Q: The target is an ASCH domain-containing protein from Bacillaceae, possibly just one domain of it: MEQCDTAETLWQVYLQKNPHAKSKGYSAFAFGDGSKAMADELSALVVQGEKTGTSSAFALYGEEPLPKVGDFSVVLDGDGDAVAIIECLAVDLIPYHEVTEAHALSEGEGDRTLDYWKSVHEPFFTSELENVGHVFSTDMIVVFERFNVVHLPQQKKNS

The starting design is a 65-residue minibinder: MREVLRKIAEKLASAVARGLITRSQAYEAAEIFAERVEDPEEDKYEVLAELIEEYLGNYRFVRPI

The predicted pose of the binder on its target:
Amino acid sequence: MEQCDTAETLWQVYLQKNPHAKSKGYSAFAFGDGSKAMADELSALVVQGEKTGTSSAFALYGEEPLPKVGDFSVVLDGDGDAVAIIECLAVDLIPYHEVTEAHALSEGEGDRTLDYWKSVHEPFFTSELENVGHVFSTDMIVVFERFNVVHLPQQKKNS
Amino acid sequence: MREVLRKIAEKLASAVARGLITRSQAYEAAEIFAERVEDPEEDKYEVLAELIEEYLGNYRFVRPI
Repeated sequence: MEQCDTAETLWQVYLQKNPHAKSKGYSAFAFGDGSKAMADELSALVVQGEKTGTSSAFALYGEEPLPKVGDFSVVLDGDGDAVAIIECLAVDLIPYHEVTEAHALSEGEGDRTLDYWKSVHEPFFTSELENVGHVFSTDMIVVFERFNVVHLPQQKKNS
Repeated sequence: MREVLRKIAEKLASAVARGLITRSQAYEAAEIFAERVEDPEEDKYEVLAELIEEYLGNYRFVRPI
């Protein structure tokens, strides 16, 4: 029985079967605004195969580089436990007002409609941008990432 | 002992990256742990501090949704 409670632990398990990934490393993150509820909800969607896309605000990148195709990430849940490793398949820079129903569908939230996506993302981006002195605008650039799950930890024993 | 220190540092770094505690709070926790461990100290705090920063380097600060 294998238990992966940290990003590094899960990454090392993945590397044992995928040594070619060793030179690339990983980045760890939890989805959302720092709340346990959002991190749990969104990471579960990834684990279930419902979420294959994610969005962030371009204006927040500077010292932190943009994601790029081929990057590996370790997804954390709301307790900080590593629940998936994903690989970036595409990165698109999209004005907020040009986000489509297809983008919203891939992000897997709610009823998967663009209206629902906007109801979640506008408050989220507004808060994140305000923290750095920016104002939300529908002209803001969204960094959209499409990804694939490449590794899931062994299921925890329930009996 | 080094594996224990790595686990602690990774947990503290994760908590910082997730916004649960500040960097200062993480270093304070590391200092308390280093003082309370019975084994002779060999810069346990310094090792923890270095590991915390190393693990934070593996975190994405711009969180997606």

Where do they meet?

A: The binder's first helix lies by target Thr6 to Glu8. The end of its third helix and its tail follow the target strand around Ala28, finishing near target Met38, His121 and Phe124. All structures and outcomes here are computed, and none is measured in an assay.

Q: The first mutant takes the binder's lysine 11 to methionine and arginine 63 to histidine. What happens?

A: Lys11 forms a salt bridge with target Asp5, and Arg63 hydrogen-bonds to the target's Gly32 backbone. The mutant scores level with the start, which remains the current lead. Met11 finds no steady partner and His63 only grazes the target, so both original contacts seem dispensable.

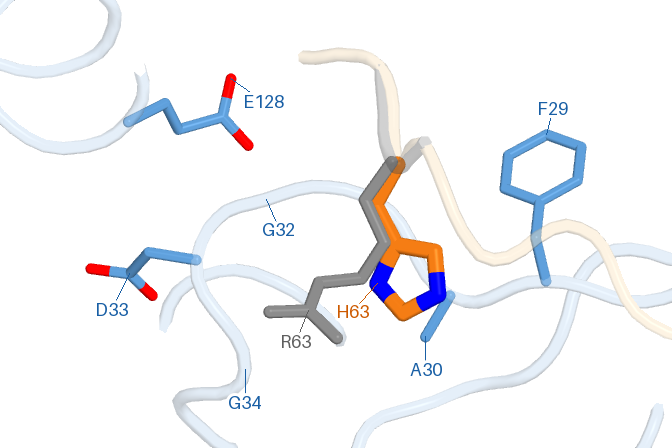
Arginine 63 to histidine near target Phe29, Gly32 and Glu128, with the old side chain gray, the new one orange and target residues blue. Throughout, dashed lines are the polar contacts of just the one model drawn; some don't hold up in repeat predictions, and the text doesn't count them.

Q: What about arginine 18 to methionine with asparagine 58 to phenylalanine?

A: Arg18 rests on target Ala30 and Gly80 and bonds to the Gly78 backbone; Asn58 touches target Tyr26 and pairs backbones with Ala28. The score is essentially unchanged. Met18 covers the same patch plus target Leu76, perhaps offsetting the lost bond, and Phe58 keeps the asparagine's contacts.

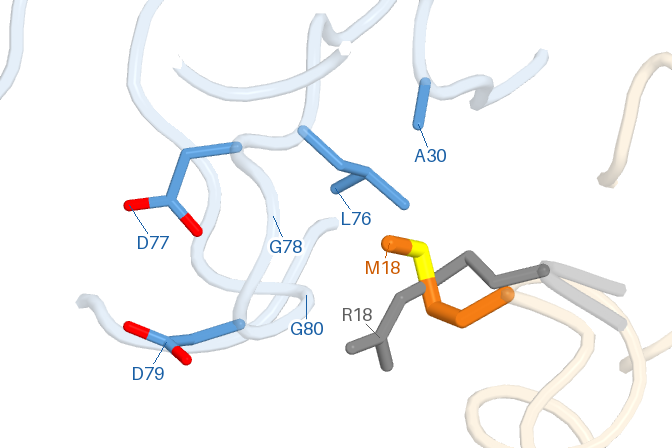
Arginine 18 to methionine beside target Ala30, Leu76, Gly78 and Gly80.

Q: Tyrosine 55 to tryptophan and arginine 60 to methionine?

A: Tyr55 lies against target Glu8. Arg60 pairs backbones with target Ala28, touches Phe29, bonds to Tyr61 and salt-bridges Glu145. This mutant scores below the current lead. Trp55 moves to target Ala28 and Leu76, while Met60 keeps the backbone pairing but loses the side-chain bonds. The missing charge is a plausible cause, though tryptophan may contribute.

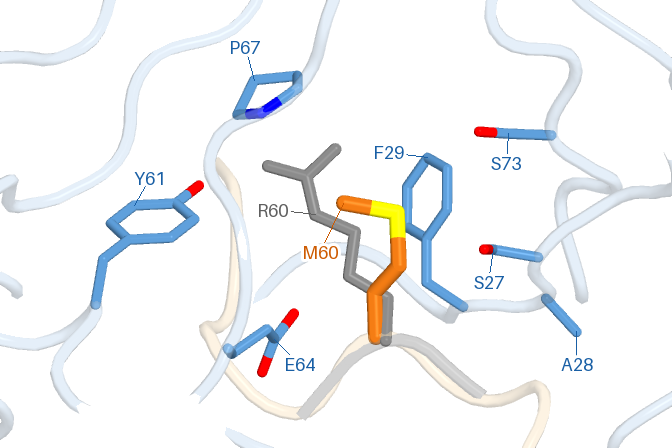
Arginine 60 to methionine among target Ser27, Phe29, Tyr61 and Ser73.

Q: Isoleucine 32 to glutamate, asparagine 58 to phenylalanine and proline 64 to arginine?

A: Ile32 has no steady target contact, and Asn58 sits by target Tyr26. Pro64 nestles against target Phe29, Phe31 and Thr54. The result is a tie. Arg64 keeps that packing and adds salt bridges to target Glu64 and Glu145, Glu32 stays clear, and Phe58 behaves as before. The contacts don't explain why nothing is gained.

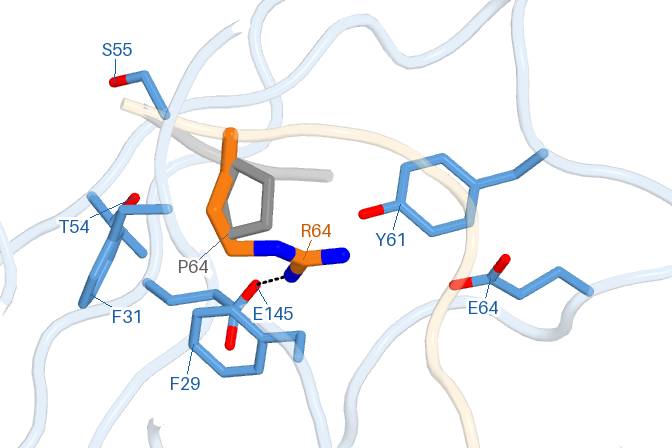
Proline 64 to arginine near target Phe29, Phe31, Glu64 and Glu145.

Q: How do glutamate 10 to valine and valine 62 to isoleucine fare?

A: Glu10 hydrogen-bonds to target Thr6 and the backbone of Ala7 and Glu8; Val62 touches target Leu60, Tyr61 and Glu64. Together they score below the current lead. Ile62 preserves its contacts but Val10 keeps none, which points toward the lost hydrogen bonds.

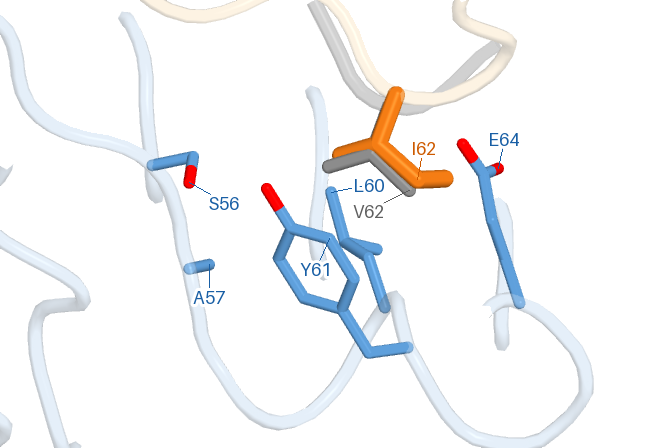
Valine 62 to isoleucine beside target Leu60, Tyr61 and Glu64.

Q: Arginine 18 to proline with isoleucine 65 to methionine?

A: Arg18 covers the target's Ala30 patch, and Ile65 tucks against target Met38, His121 and Phe124. The score falls below the current lead's. Met65 keeps those neighbours and reaches further, but Pro18 loses contact. Proline also disrupts helices, making it the likelier culprit.

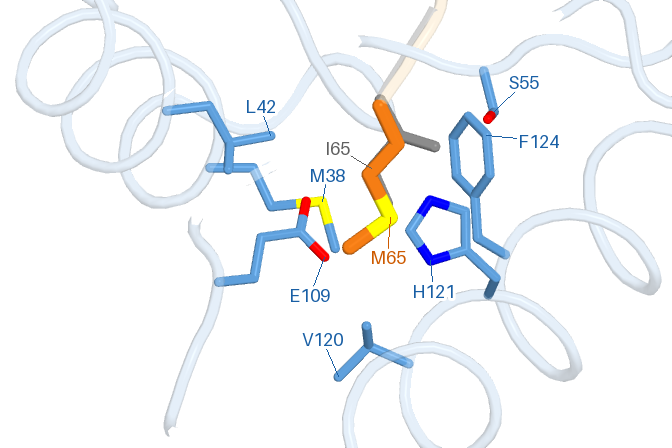
Isoleucine 65 to methionine among target Met38, Val120, His121 and Phe124.

Q: Glutamate 10 to tyrosine, phenylalanine 61 to glutamate and arginine 63 to lysine?

A: Glu10 bonds to the start of a target helix, Phe61's backbone to target Glu64, and Arg63 to target Gly32. The trio scores below the current lead. Tyr10 bonds to target Gly80 instead, Lys63 makes only glancing contact, and Glu61 puts negative charge beside target Glu64. Lost bonds and repulsion could both matter.

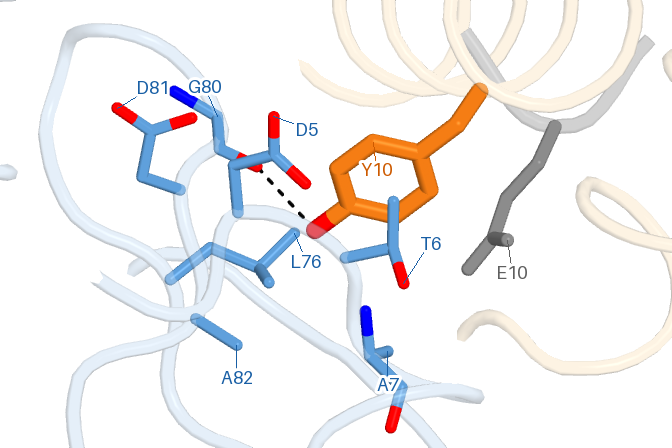
Glutamate 10 to tyrosine near target Thr6, Ala7 and Gly80.

Q: Glutamate 10 to methionine, arginine 18 to leucine and phenylalanine 61 to alanine?

A: The originals bond to target Ala7, Gly78 and Glu64, respectively. This one scores below the current lead. Ala61 retains its backbone bond, but Met10 merely touches target Glu8 and Leu18 only Gly80. The first helix's reduced hold may be responsible.

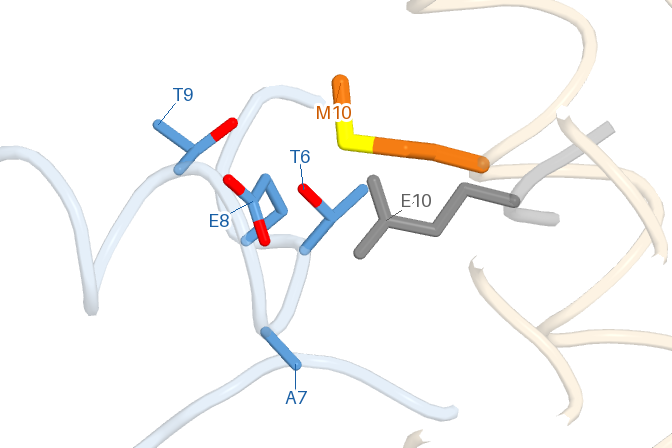
Glutamate 10 to methionine beside target Thr6, Ala7 and Glu8.

Q: And glutamate 10 to glutamine with asparagine 58 to leucine?

A: Glu10 accepts hydrogen bonds from the target's Ala7 and Glu8 backbone, and Asn58 touches target Tyr26. The mutant scores on a par with the current lead. Leu58 keeps its contacts, and Gln10 bonds to the backbone of target Ala7 and Gly80. Hydrogen bonding there may matter more than charge.

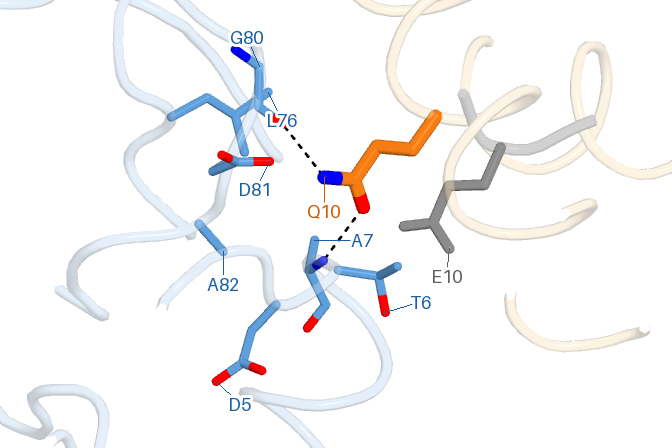
Glutamate 10 to glutamine near target Thr6, Ala7 and Gly80.

Q: Lysine 7 to arginine, lysine 44 to alanine and asparagine 58 to arginine?

A: Neither lysine steadily touches the target, while Asn58 pairs with target Ala28. The score holds steady. Arg7 and Ala44 stay clear, and Arg58 adds a bond to the target's Tyr26 backbone. Position 58 probably tolerates variety because its pairing uses main-chain atoms.

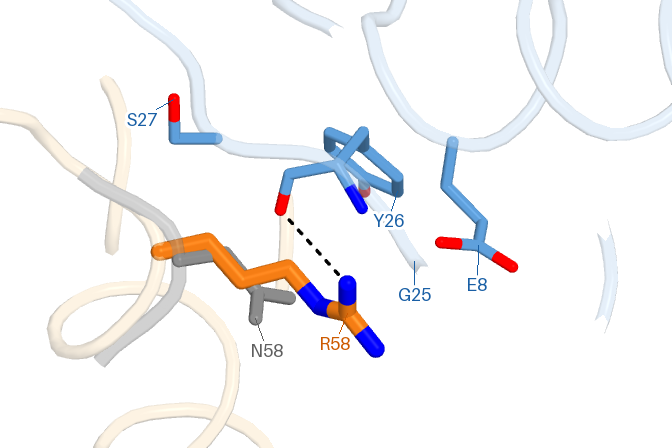
Asparagine 58 to arginine beside target Tyr26 and Ser27.

Q: Arginine 18 to methionine together with proline 64 to arginine?

A: Arg18 lies on target Ala30 and Gly80, and Pro64 on target Phe29, Phe31 and Thr54. The pair scores above the start and becomes the current lead. Met18 contacts target Ala30 and Gly78, while Arg64 again bridges to target Glu64 and Glu145. Arginine plausibly suits that acidic spot, but each substitution tied in other company, so neither earns sole credit.

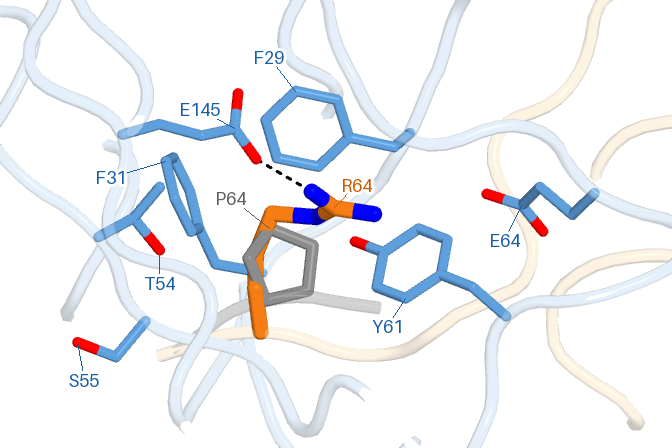
Proline 64 to arginine among target Phe31, Thr54, Glu64 and Glu145.

Q: From there, arginine 6 to glutamine and isoleucine 65 to threonine?

A: Arg6 touches target Glu8, and Ile65 fills a pocket including target Met38, Leu42, Val120 and Phe124. There is no real change in score. Gln6 keeps its contact, and Thr65 packs less but hydrogen-bonds to target His121, possibly an even trade.

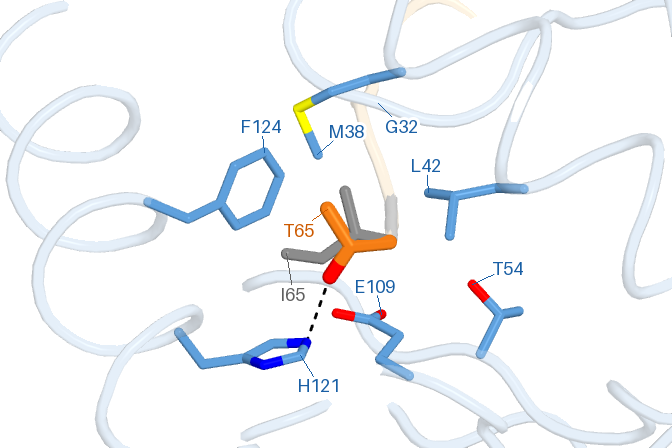
Isoleucine 65 to threonine among target Met38, Leu42, His121 and Phe124.

Q: Asparagine 58 to histidine and phenylalanine 61 to methionine?

A: Both bond through their backbones, Asn58 to target Ser27 and Ala28, Phe61 to target Glu64. The mutant scores below the current lead. His58 keeps the Ala28 pairing and adds target Tyr26; Met61 keeps its bond. Binder Lys7, Lys11 and Tyr59 lose contacts, but no clear cause emerges.

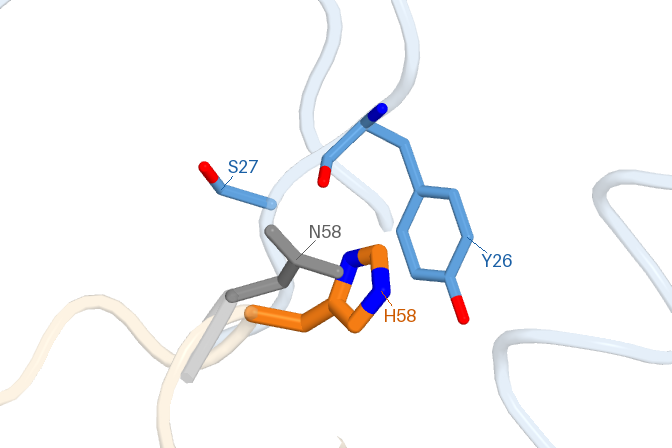
Asparagine 58 to histidine beside target Tyr26 and Ser27.

Q: Glutamate 10 to arginine with methionine 18 to glutamine?

A: Glu10 bonds to the target's Ala7 and Glu8 backbone, and Met18 lies on target Ala30 and Gly78. These score far below the current lead. Arg10 turns to target Asp5, Gln18 hardly makes contact, and binder Lys7 and Lys11 lose partners. Arginine's side chain cannot accept bonds from backbone amides, so both anchors of this helix probably loosen.

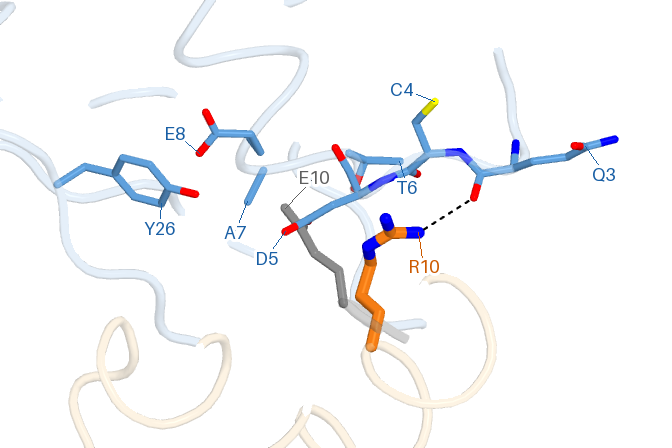
Glutamate 10 to arginine near target Asp5, Thr6, Ala7 and Glu8.

Q: Lysine 11 to isoleucine and tyrosine 59 to asparagine?

A: Lys11 now engages target Asp79 and Asp81. Tyr59 lies over target Ala28 and Phe29 and bonds to the Ala30 backbone. The score drops far below the current lead's. Ile11 loses contact, Asn59 only brushes the target, and the binder shifts. Since methionine was tolerated at 11, the missing ring is the stronger suspect, though that was an earlier lead.

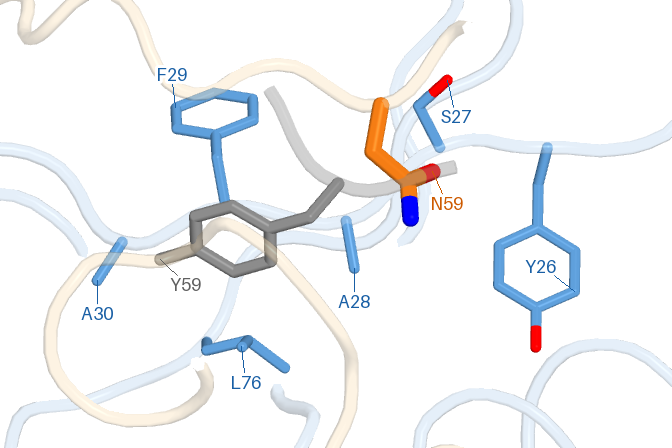
Tyrosine 59 to asparagine near target Ala28, Phe29, Ala30 and Leu76.

Q: Glutamate 10 to leucine with arginine 60 to serine?

A: Glu10 holds the target's Ala7 and Glu8 backbone, while Arg60 reaches target Ser73 and Glu145. This scores below the current lead. Leu10 packs without hydrogen bonding, and Ser60 bonds to target Glu64 but loses the salt bridge. Both losses echo earlier mutants, and either could be responsible.

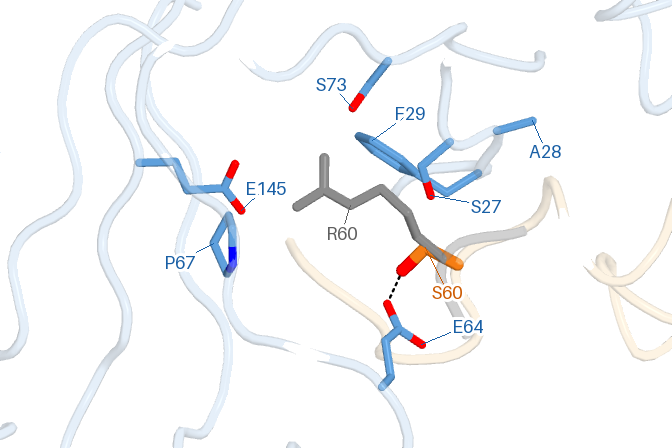
Arginine 60 to serine near target Phe29, Glu64, Ser73 and Glu145.

Q: Asparagine 58 to glutamine and arginine 63 to lysine?

A: Asn58 pairs with target Ala28, and Arg63 now touches target Asp33 and Phe124 and salt-bridges Glu128. Mutant and current lead score alike. Gln58 keeps the pairing and Lys63 the salt bridge, so the substitutions probably preserve what matters.

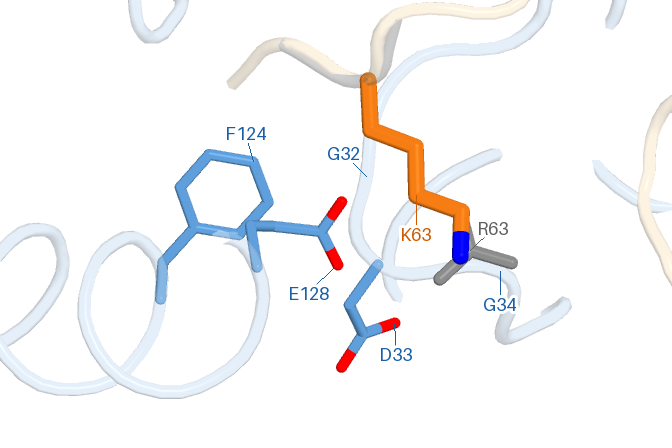
Arginine 63 to lysine beside target Asp33, Phe124 and Glu128.

Q: Leucine 20 to arginine with asparagine 58 to phenylalanine?

A: Leu20, in a loop, has no steady target contact; Asn58 bonds to target Ser27 and Ala28. The mutant scores above the current lead and replaces it. Arg20 bonds to the backbone of target Gly34 and Gly78 and touches Lys36, while Phe58 adds packing on target Tyr26. Arginine's long reach may help, since Phe58 appeared in earlier ties, but neither is tested alone.

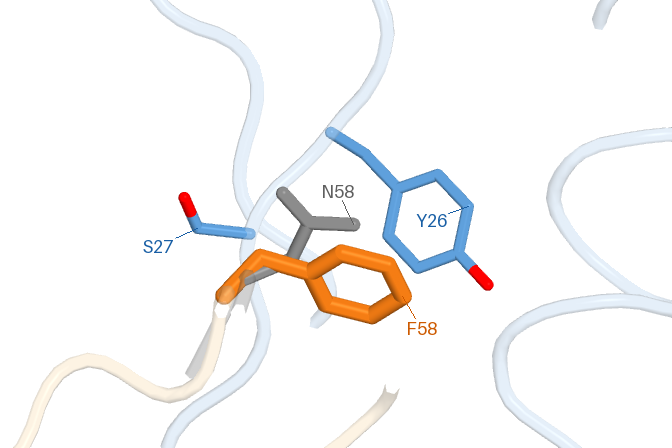
Asparagine 58 to phenylalanine beside target Tyr26 and Ser27.

Q: Glutamate 10 to aspartate, serine 14 to alanine and tyrosine 55 to phenylalanine?

A: Glu10 bonds to the target's Ala7 and Glu8 backbone, Ser14 skims target Leu76 and Gly80, and Tyr55 grazes target Ala7. Scoring above the current lead, this mutant takes over. Asp10 keeps both backbone bonds, Ala14 remains peripheral, and Phe55 settles against target Glu8. A shorter acid may cap the target helix more neatly, and alanine favors the binder's helix, but their shares are unresolved.

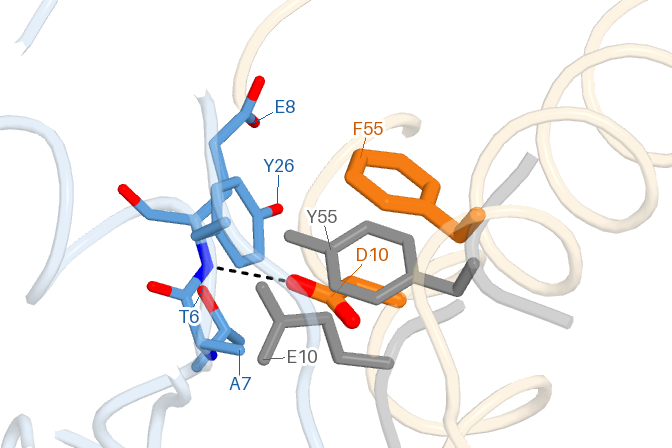
Glutamate 10 to aspartate and tyrosine 55 to phenylalanine near target Thr6, Ala7, Glu8 and Tyr26.

Q: Which design comes out best overall?

A: That last one, which scores far above the start and has a confidently predicted interface. It carries Asp10, Ala14, Met18, Arg20, Phe55, Phe58 and Arg64: MREVLRKIADKLAAAVAMGRITRSQAYEAAEIFAERVEDPEEDKYEVLAELIEEFLGFYRFVRRI

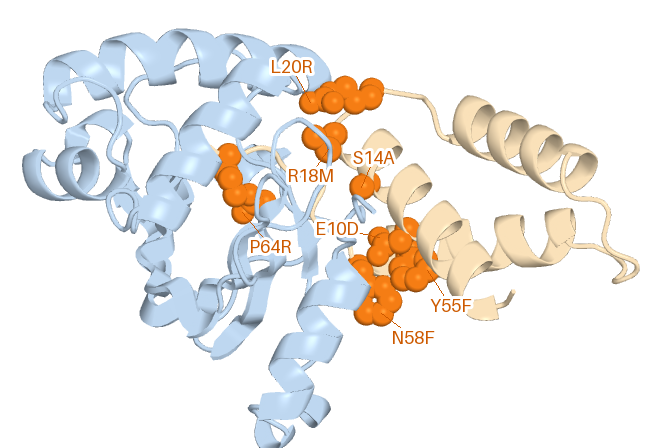
The final complex, with the target pale blue, the binder pale orange and side chains that differ from the start as orange spheres.

Q: So what does this target want from a binder?

A: The predictions favor a tail that pairs backbones with target Ala28, Gly32 and Ser55. Along it, they favor tyrosine at binder position 59, arginines at 60 and 64 toward target Glu145, and isoleucine or threonine in the pocket at 65. Positions 58 and 63 are more forgiving.

Elsewhere, they favor a hydrogen-bond acceptor at binder position 10 against the target's Ala7 and Glu8 backbone, with aspartate in the best design. Methionine at 18 covers target Ala30, and arginine at 20 reaches the target's glycine backbones.

They disfavor hydrophobic, aromatic or positive residues at 10, proline at 18, asparagine at 59 and loss of the charge at 60. Every mutant replacing Phe61 also scores lower, though its contacts don't show why. Because substitutions always come in groups, each preference remains an inference.